Student: The target is a RimJ/RimL family protein N-acetyltransferase from Eubacteriales.

Target sequence: MLRLRPFKKCDADTVISWIKSEKIFRFWCADRFESYPITGQDLVDQYEGLAGNDDIFHFVMYDENGIAGHFNIRFPDRNDIDTVRLGYVIVDDSRRGQGLGKQMIKMAIDYAFEFMGAQKVTIGVFRENPAALNCYLASGFCDTGVVEHYSCMGEDWECLELEISKAKSQ

Starting binder: MKLKRIKELPATDEDVKLFNKIKLDGDSDEEEVAYPARKEIDGKKRWVAFVKNKKTKELSLYLVD

A model of the two together, with the target as the first chain:
Amino acid sequence: MLRLRPFKKCDADTVISWIKSEKIFRFWCADRFESYPITGQDLVDQYEGLAGNDDIFHFVMYDENGIAGHFNIRFPDRNDIDTVRLGYVIVDDSRRGQGLGKQMIKMAIDYAFEFMGAQKVTIGVFRENPAALNCYLASGFCDTGVVEHYSCMGEDWECLELEISKAKSQ
Amino acid sequence: MKLKRIKELPATDEDVKLFNKIKLDGDSDEEEVAYPARKEIDGKKRWVAFVKNKKTKELSLYLVD
């Protein structure tokens, strides 16, 4: 039913359409874009600007009804091939209450651990976004105690650093 | 994401099983869909691409750079 594929340019307008407020926009991208709103082309342009580095991979989750979610996986430190980071995590806002966020995070973790050979997955979540925080904790992420600060919408927002480690077989 | 293919590798039964387990898409607008991965080859973790052909449904593996 639900499957992953690489993000395509034609997905961009749909992903942007899920963002219904500036607050959700900042939860999604922090300070990665100077102003809200943005267009699908603005997102494509940012992704094309990153393509030469090959440290980031963009995905959509989809089913028979269309794309249902989006995320990327990146290496925050090229010298640490065992750690990857999820970013730009968002699901179709019209399909809330179906557990799509938790399902997508599980698929992303499985991809990171099984396809990319990672040993640890990290993600940031704003303290002001308890729905996402609870989703990530329920998915097995743990709060590291590390906090990053962002200036968003004229306020100081705390971004909690979470992580999950691959279970080891003996 | 753009991975330059260097050399085709034979996909093992384990590779096919992993591809099917992860629920990756063979149905796309393009002839082929490439999925980045890392695999241990000769004691080193290397970038590879799992490539699914939309038409034939065949899975191929490439060493990439």

Tutor: All structures and effects discussed here come from computation, not from experimental measurement.

Student: What does the binder substitution W47F do in the first trial?

Tutor: W47, on strand 3, rests against target F57, F75 and M116. Predicted affinity is essentially unchanged, so the starting design remains the current lead. Phenylalanine keeps the two aromatic partners and loses M116, suggesting that a smaller ring suffices.

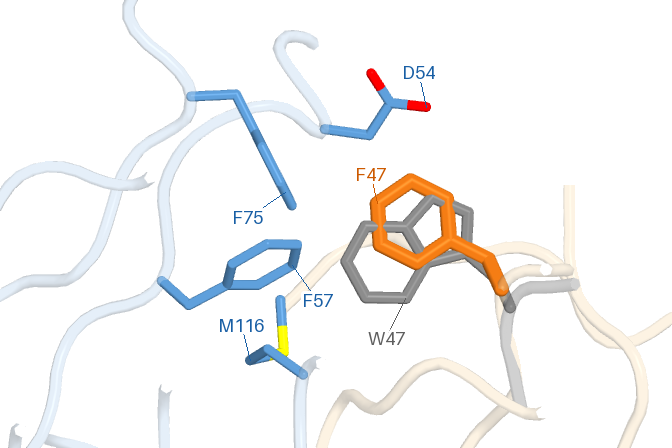
W47F with the old side chain in gray, the new one in orange, and target D54, F57, F75 and M116 in blue. Only one of the repeated predictions is pictured each time, with dashes for its possible hydrogen bonds; the text follows the consensus of the predictions, so the two can differ.

Student: What if W47F comes with I22L?

Tutor: I22, in helix 1, touches target D110, E114 and F115. The calculation favors the pair, and both substitutions enter the current lead. L22 keeps those partners, while F47 meets target D55, F57 and F75. Since W47F alone is neutral, leucine probably supplies the gain, perhaps because helices accommodate it better than beta-branched isoleucine, which forks close to the backbone.

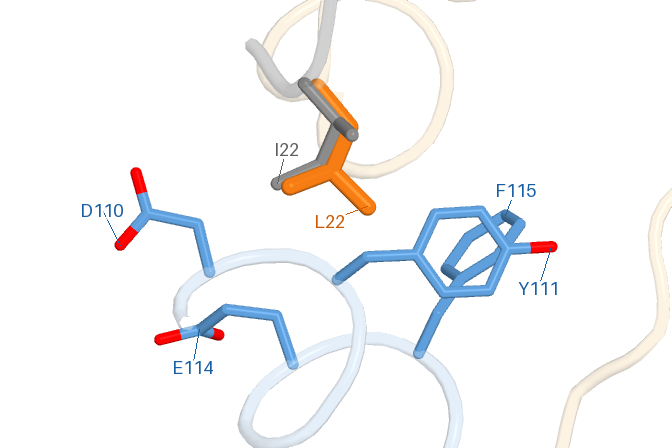
I22L beside target D110, Y111, E114 and F115.

Student: How about V33T with Y35H?

Tutor: Both original residues sit on strand 2 against target P6. The modelled interface deteriorates. T33 still reaches P6, but H35 only grazes the target, and new salt bridges elsewhere do not compensate. This patch may prefer nonpolar partners, though neither substitution can be blamed alone.

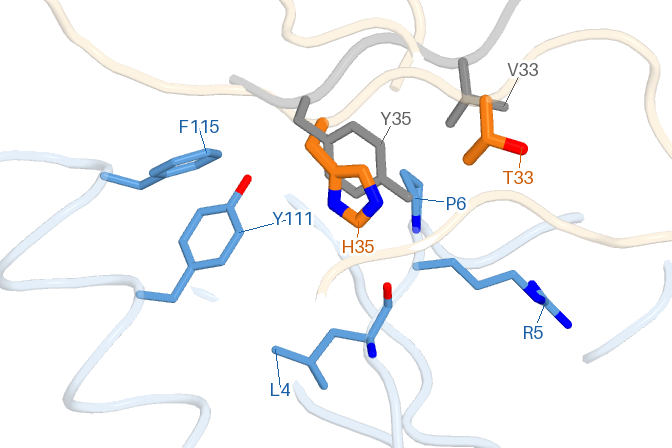
V33T and Y35H near target L4, R5, P6, Y111 and F115.

Student: And F50L?

Tutor: F50, on strand 3, contacts target F115. Predicted affinity decreases. Leucine still touches F115, but binder F19 no longer does, so leucine's branched shape may disturb the surrounding packing.

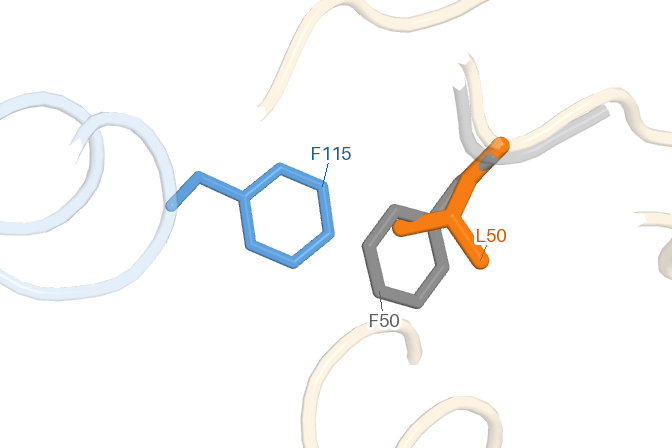
F50L beside target F115.

Student: What happens with A37L?

Tutor: A37, on strand 2, also lies against target F115. The calculation strongly disfavors this substitution. Leucine keeps that contact, but binder P36 loses target M116, and binder K45 loses its hydrogen bond to the backbone of target G117. The extra bulk probably pushes apart closely fitted surfaces.

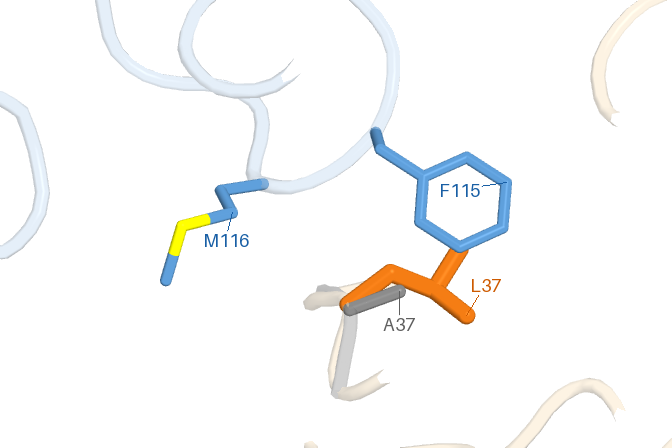
A37L near target F115 and M116.

Student: What does K45R do?

Tutor: K45, on strand 3, touches target I81, forms a salt bridge with D82 and hydrogen-bonds to the G117 backbone. Predicted affinity holds steady, and lysine stays. Arginine makes the same interactions, so either long, positive side chain seems suitable.

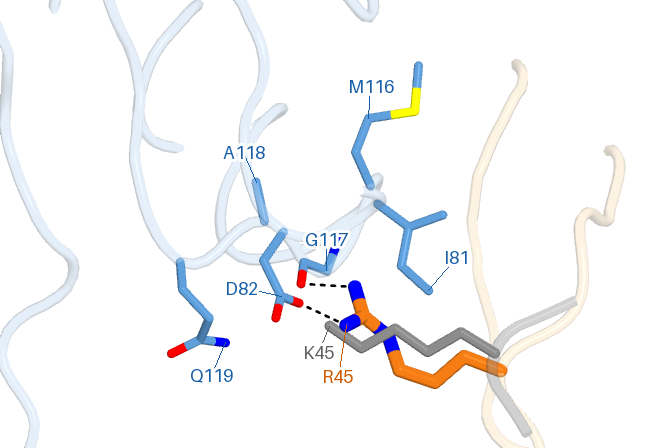
K45R with target I81, D82 and G117.

Student: How do L18I and F19I fare together?

Tutor: In helix 1, L18 and F19 both contact target F115, and L18 also reaches E114. The pair is expected to reduce affinity. Both isoleucines touch F115, but the E114 contact disappears. Beta-branching or the missing aromatic ring could be responsible; this trial cannot separate them.

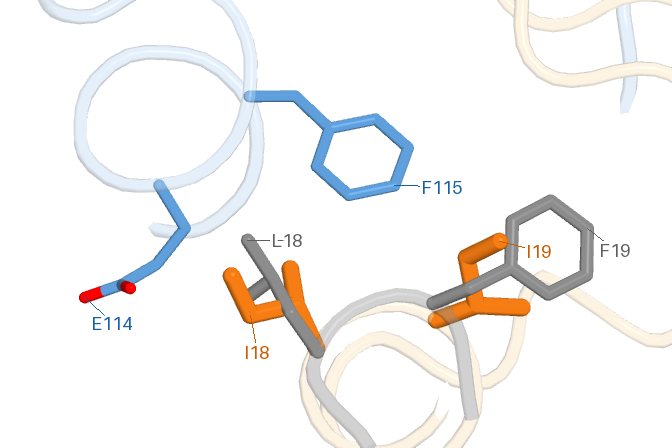
L18I and F19I beside target E114 and F115.

Student: What about K23N?

Tutor: K23, in the loop after helix 1, lies against target R3 and M107 and shares a backbone hydrogen bond with L4. Predicted affinity increases, and N23 joins the current lead. Its only steady interaction is a backbone hydrogen bond to target R3, and binder L24 loses contact with target L4, so the contacts do not explain the gain.

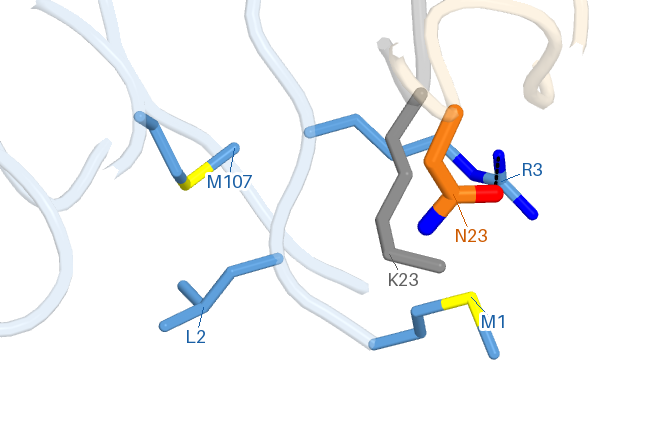
K23N near target M1, L2, R3 and M107.

Student: How does F50A compare with that design?

Tutor: This removes the ring that meets target F115. The modelled interface is about as good as before, and F50 is retained. Alanine still touches F115, while binder N23 and L24 regain contacts with target L4. The ring appears dispensable, so leucine's earlier penalty may reflect shape more than size, although that trial uses a different lead.

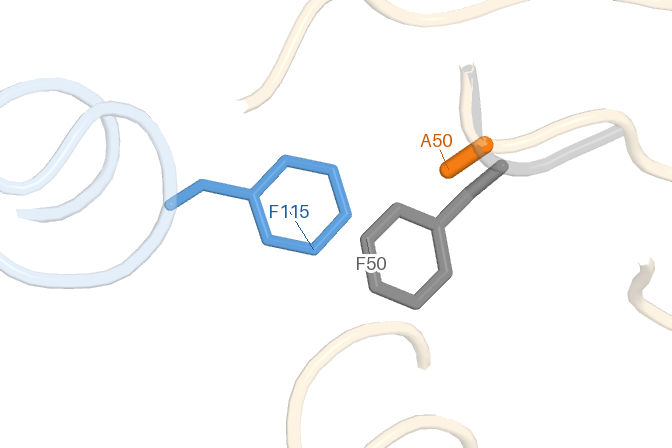
F50A next to target F115.

Student: And K21Y?

Tutor: K21, in helix 1, only brushes target E114. The substitution is disfavored by the calculation. Tyrosine merely skims target K106 and D110, perhaps leaving a large ring poorly accommodated beside charged residues.

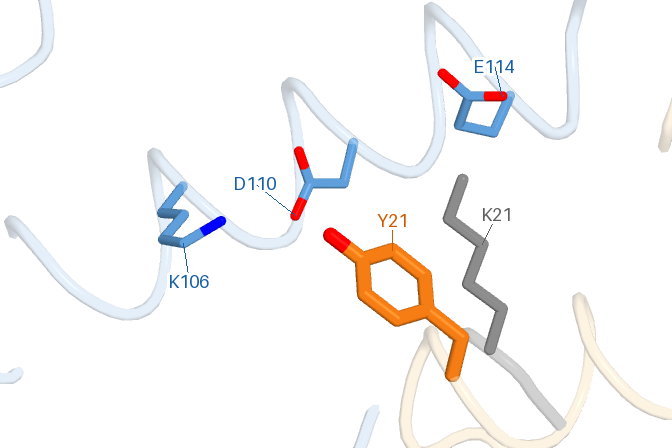
K21Y with target K106, D110 and E114.

Student: What comes of L22A?

Tutor: L22 touches target D110, E114 and F115. Predicted affinity hardly moves, and leucine stays. Alanine keeps only F115, and binder F19 loses its contact with that ring. Alanine and leucine both suit helices, which supports the idea that helix compatibility matters more here than bulk.

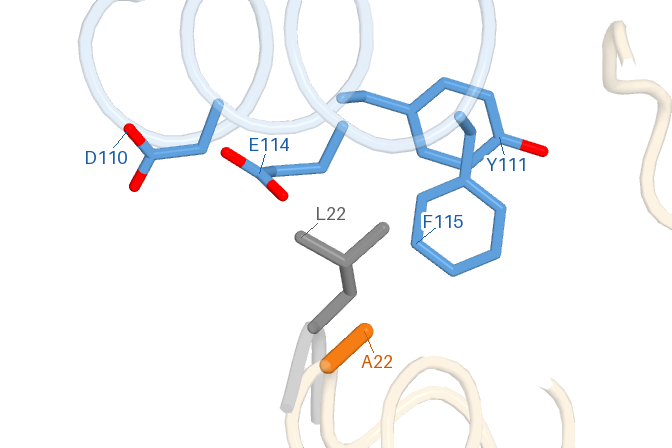
L22A beside target D110, Y111, E114 and F115.

Student: What does N23G do?

Tutor: N23 makes a backbone hydrogen bond to target R3. With glycine, the modelled interface deteriorates. G23 has only glancing contact with target R3 and L4, possibly because its flexibility leaves the loop less well positioned.

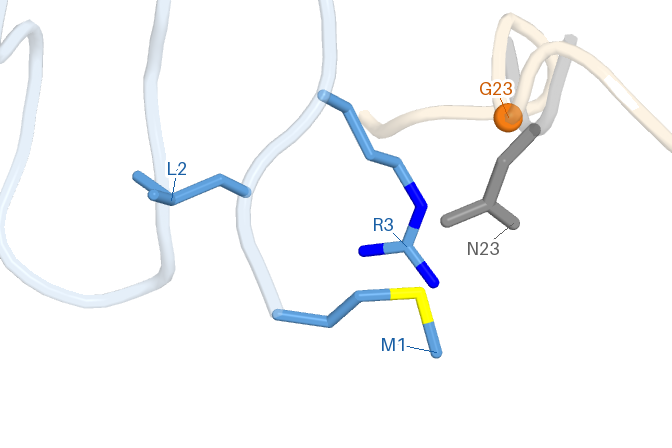
N23G near target M1, L2 and R3.

Student: How about Y35F?

Tutor: In the current lead, Y35 lies against target R5 and P6 and hydrogen-bonds to the L4 backbone. The modelled interface improves, so F35 is carried forward. It keeps R5 and P6 and adds target Y111, while binder N23 and D25 gain backbone hydrogen bonds with target L4. Removing the hydroxyl may free that stretch of target backbone to pair with the binder's loop.

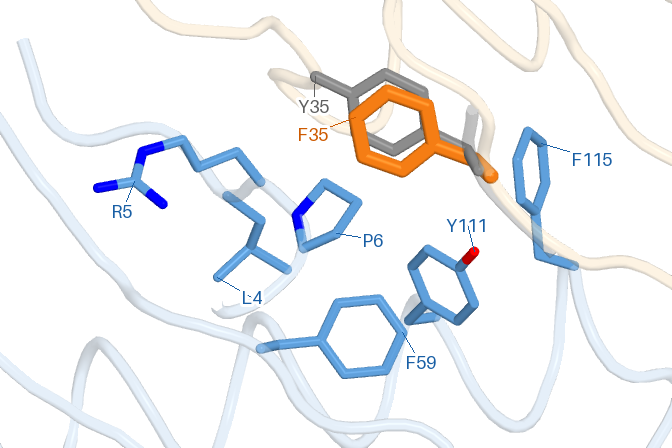
Y35F among target L4, R5, P6, F59, Y111 and F115.

Student: What happens with K21R?

Tutor: K21 now has no persistent contact with the target. Predicted affinity decreases sharply. Arginine forms a salt bridge with target E114, but binder D27 loses its bridge to target R5, and binder G26 its hydrogen bond to target Y62. The new pairing may come at the cost of the loop's alignment.

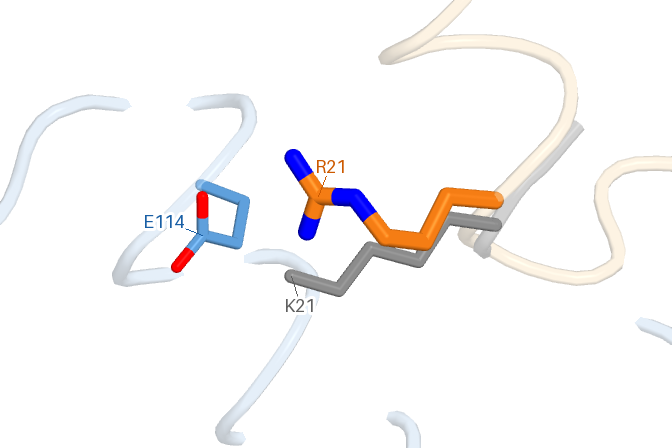
K21R beside target E114.

Student: And D42N?

Tutor: D42 sits in a loop without a lasting target contact. The calculation shows no real preference, so the current lead stands. Asparagine finds no partner either, which probably explains why removing the charge matters little.

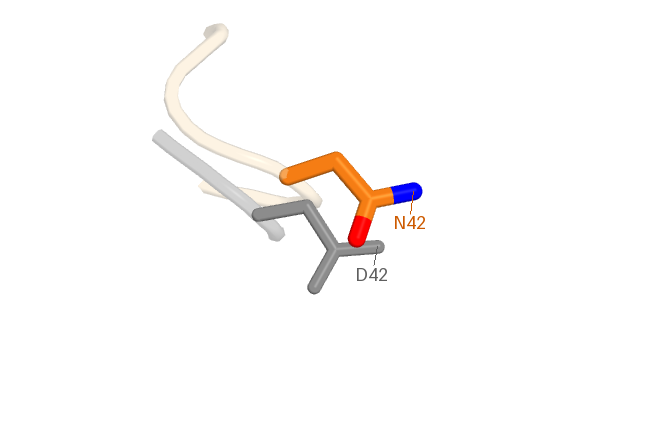
D42N, with no target residue close enough to be drawn.

Student: How do L22V and N23Q fare together?

Tutor: L22 contacts target D110, E114 and F115, while N23 pairs with the target L4 backbone. The combination is expected to reduce affinity greatly. V22 touches target Y111 and F115; Q23 keeps the L4 bond, adds one to the target L2 backbone and reaches M107. Other contacts rearrange, and binder E30 loses its salt bridge with target K8. A beta-branched valine in the helix could contribute, but so could the longer glutamine.

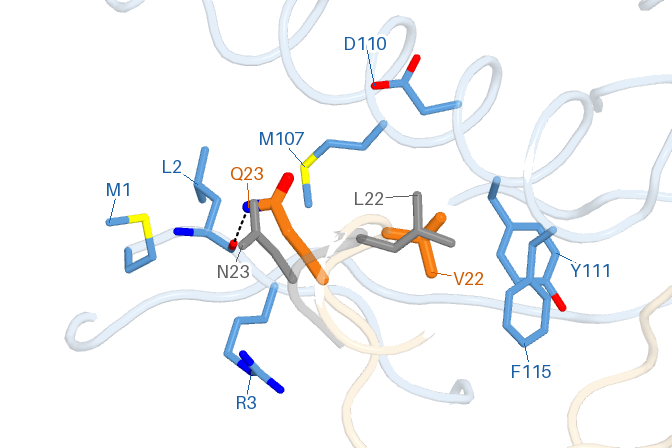
L22V and N23Q near target L2, M107, D110, Y111 and F115.

Student: What about F35E with P36L?

Tutor: On strand 2, F35 contacts target R5, P6 and Y111, while P36 touches target F57 and M116 and makes a backbone hydrogen bond to Y111. The pair is heavily disfavored by the calculation. The binder can no longer be placed reliably, so its new contacts are unknown. Burying a charge or replacing proline's compact ring could each disrupt this largely hydrophobic patch.

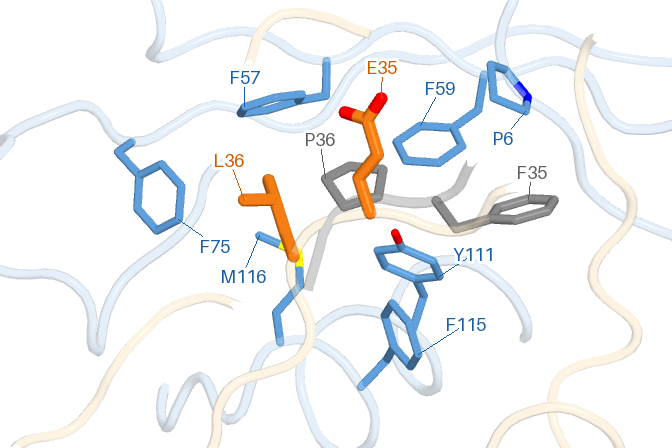
F35E and P36L with target P6, F57, Y111 and M116.

Student: Which design comes out best overall?

Tutor: The one carrying I22L, K23N, Y35F and W47F. It is strongly favored over the start by the calculation, and its interface is predicted with confidence.

Final binder: MKLKRIKELPATDEDVKLFNKLNLDGDSDEEEVAFPARKEIDGKKRFVAFVKNKKTKELSLYLVD

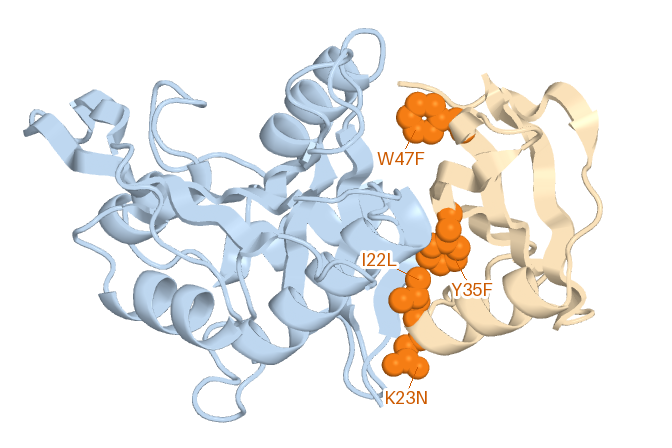
The whole final complex, with the target pale blue, the binder pale orange and the side chains that differ from the start as orange spheres.

Student: What does this target want from a binder?

Tutor: The predictions favor a hydrophobic cluster around target F115, supplied by binder L18, F19, L22, L24, A37 and F50. Within it, they prefer a small residue at 37, helix-friendly leucine or alanine at 22, and phenylalanine or alanine at 50. Nearby, they favor phenylalanine at binder 35 against target P6 and Y111, while binder P36 and an aromatic residue at 47 cover target F57.

Polar contacts border this core. The binder's loop, preferably with asparagine at 23, pairs with the target L4 backbone, and its acidic D25, D27 and E30 meet the target's basic R3, R5 and K8. Lysine or arginine at binder 45 complements target D82.

The predictions argue against leucine at binder 37 or 50, glycine at 23, and tyrosine or arginine at 21. Less certainly, because the evidence comes largely from paired substitutions, they discourage polar replacements on strand 2 and beta-branched residues on the contact face of helix 1.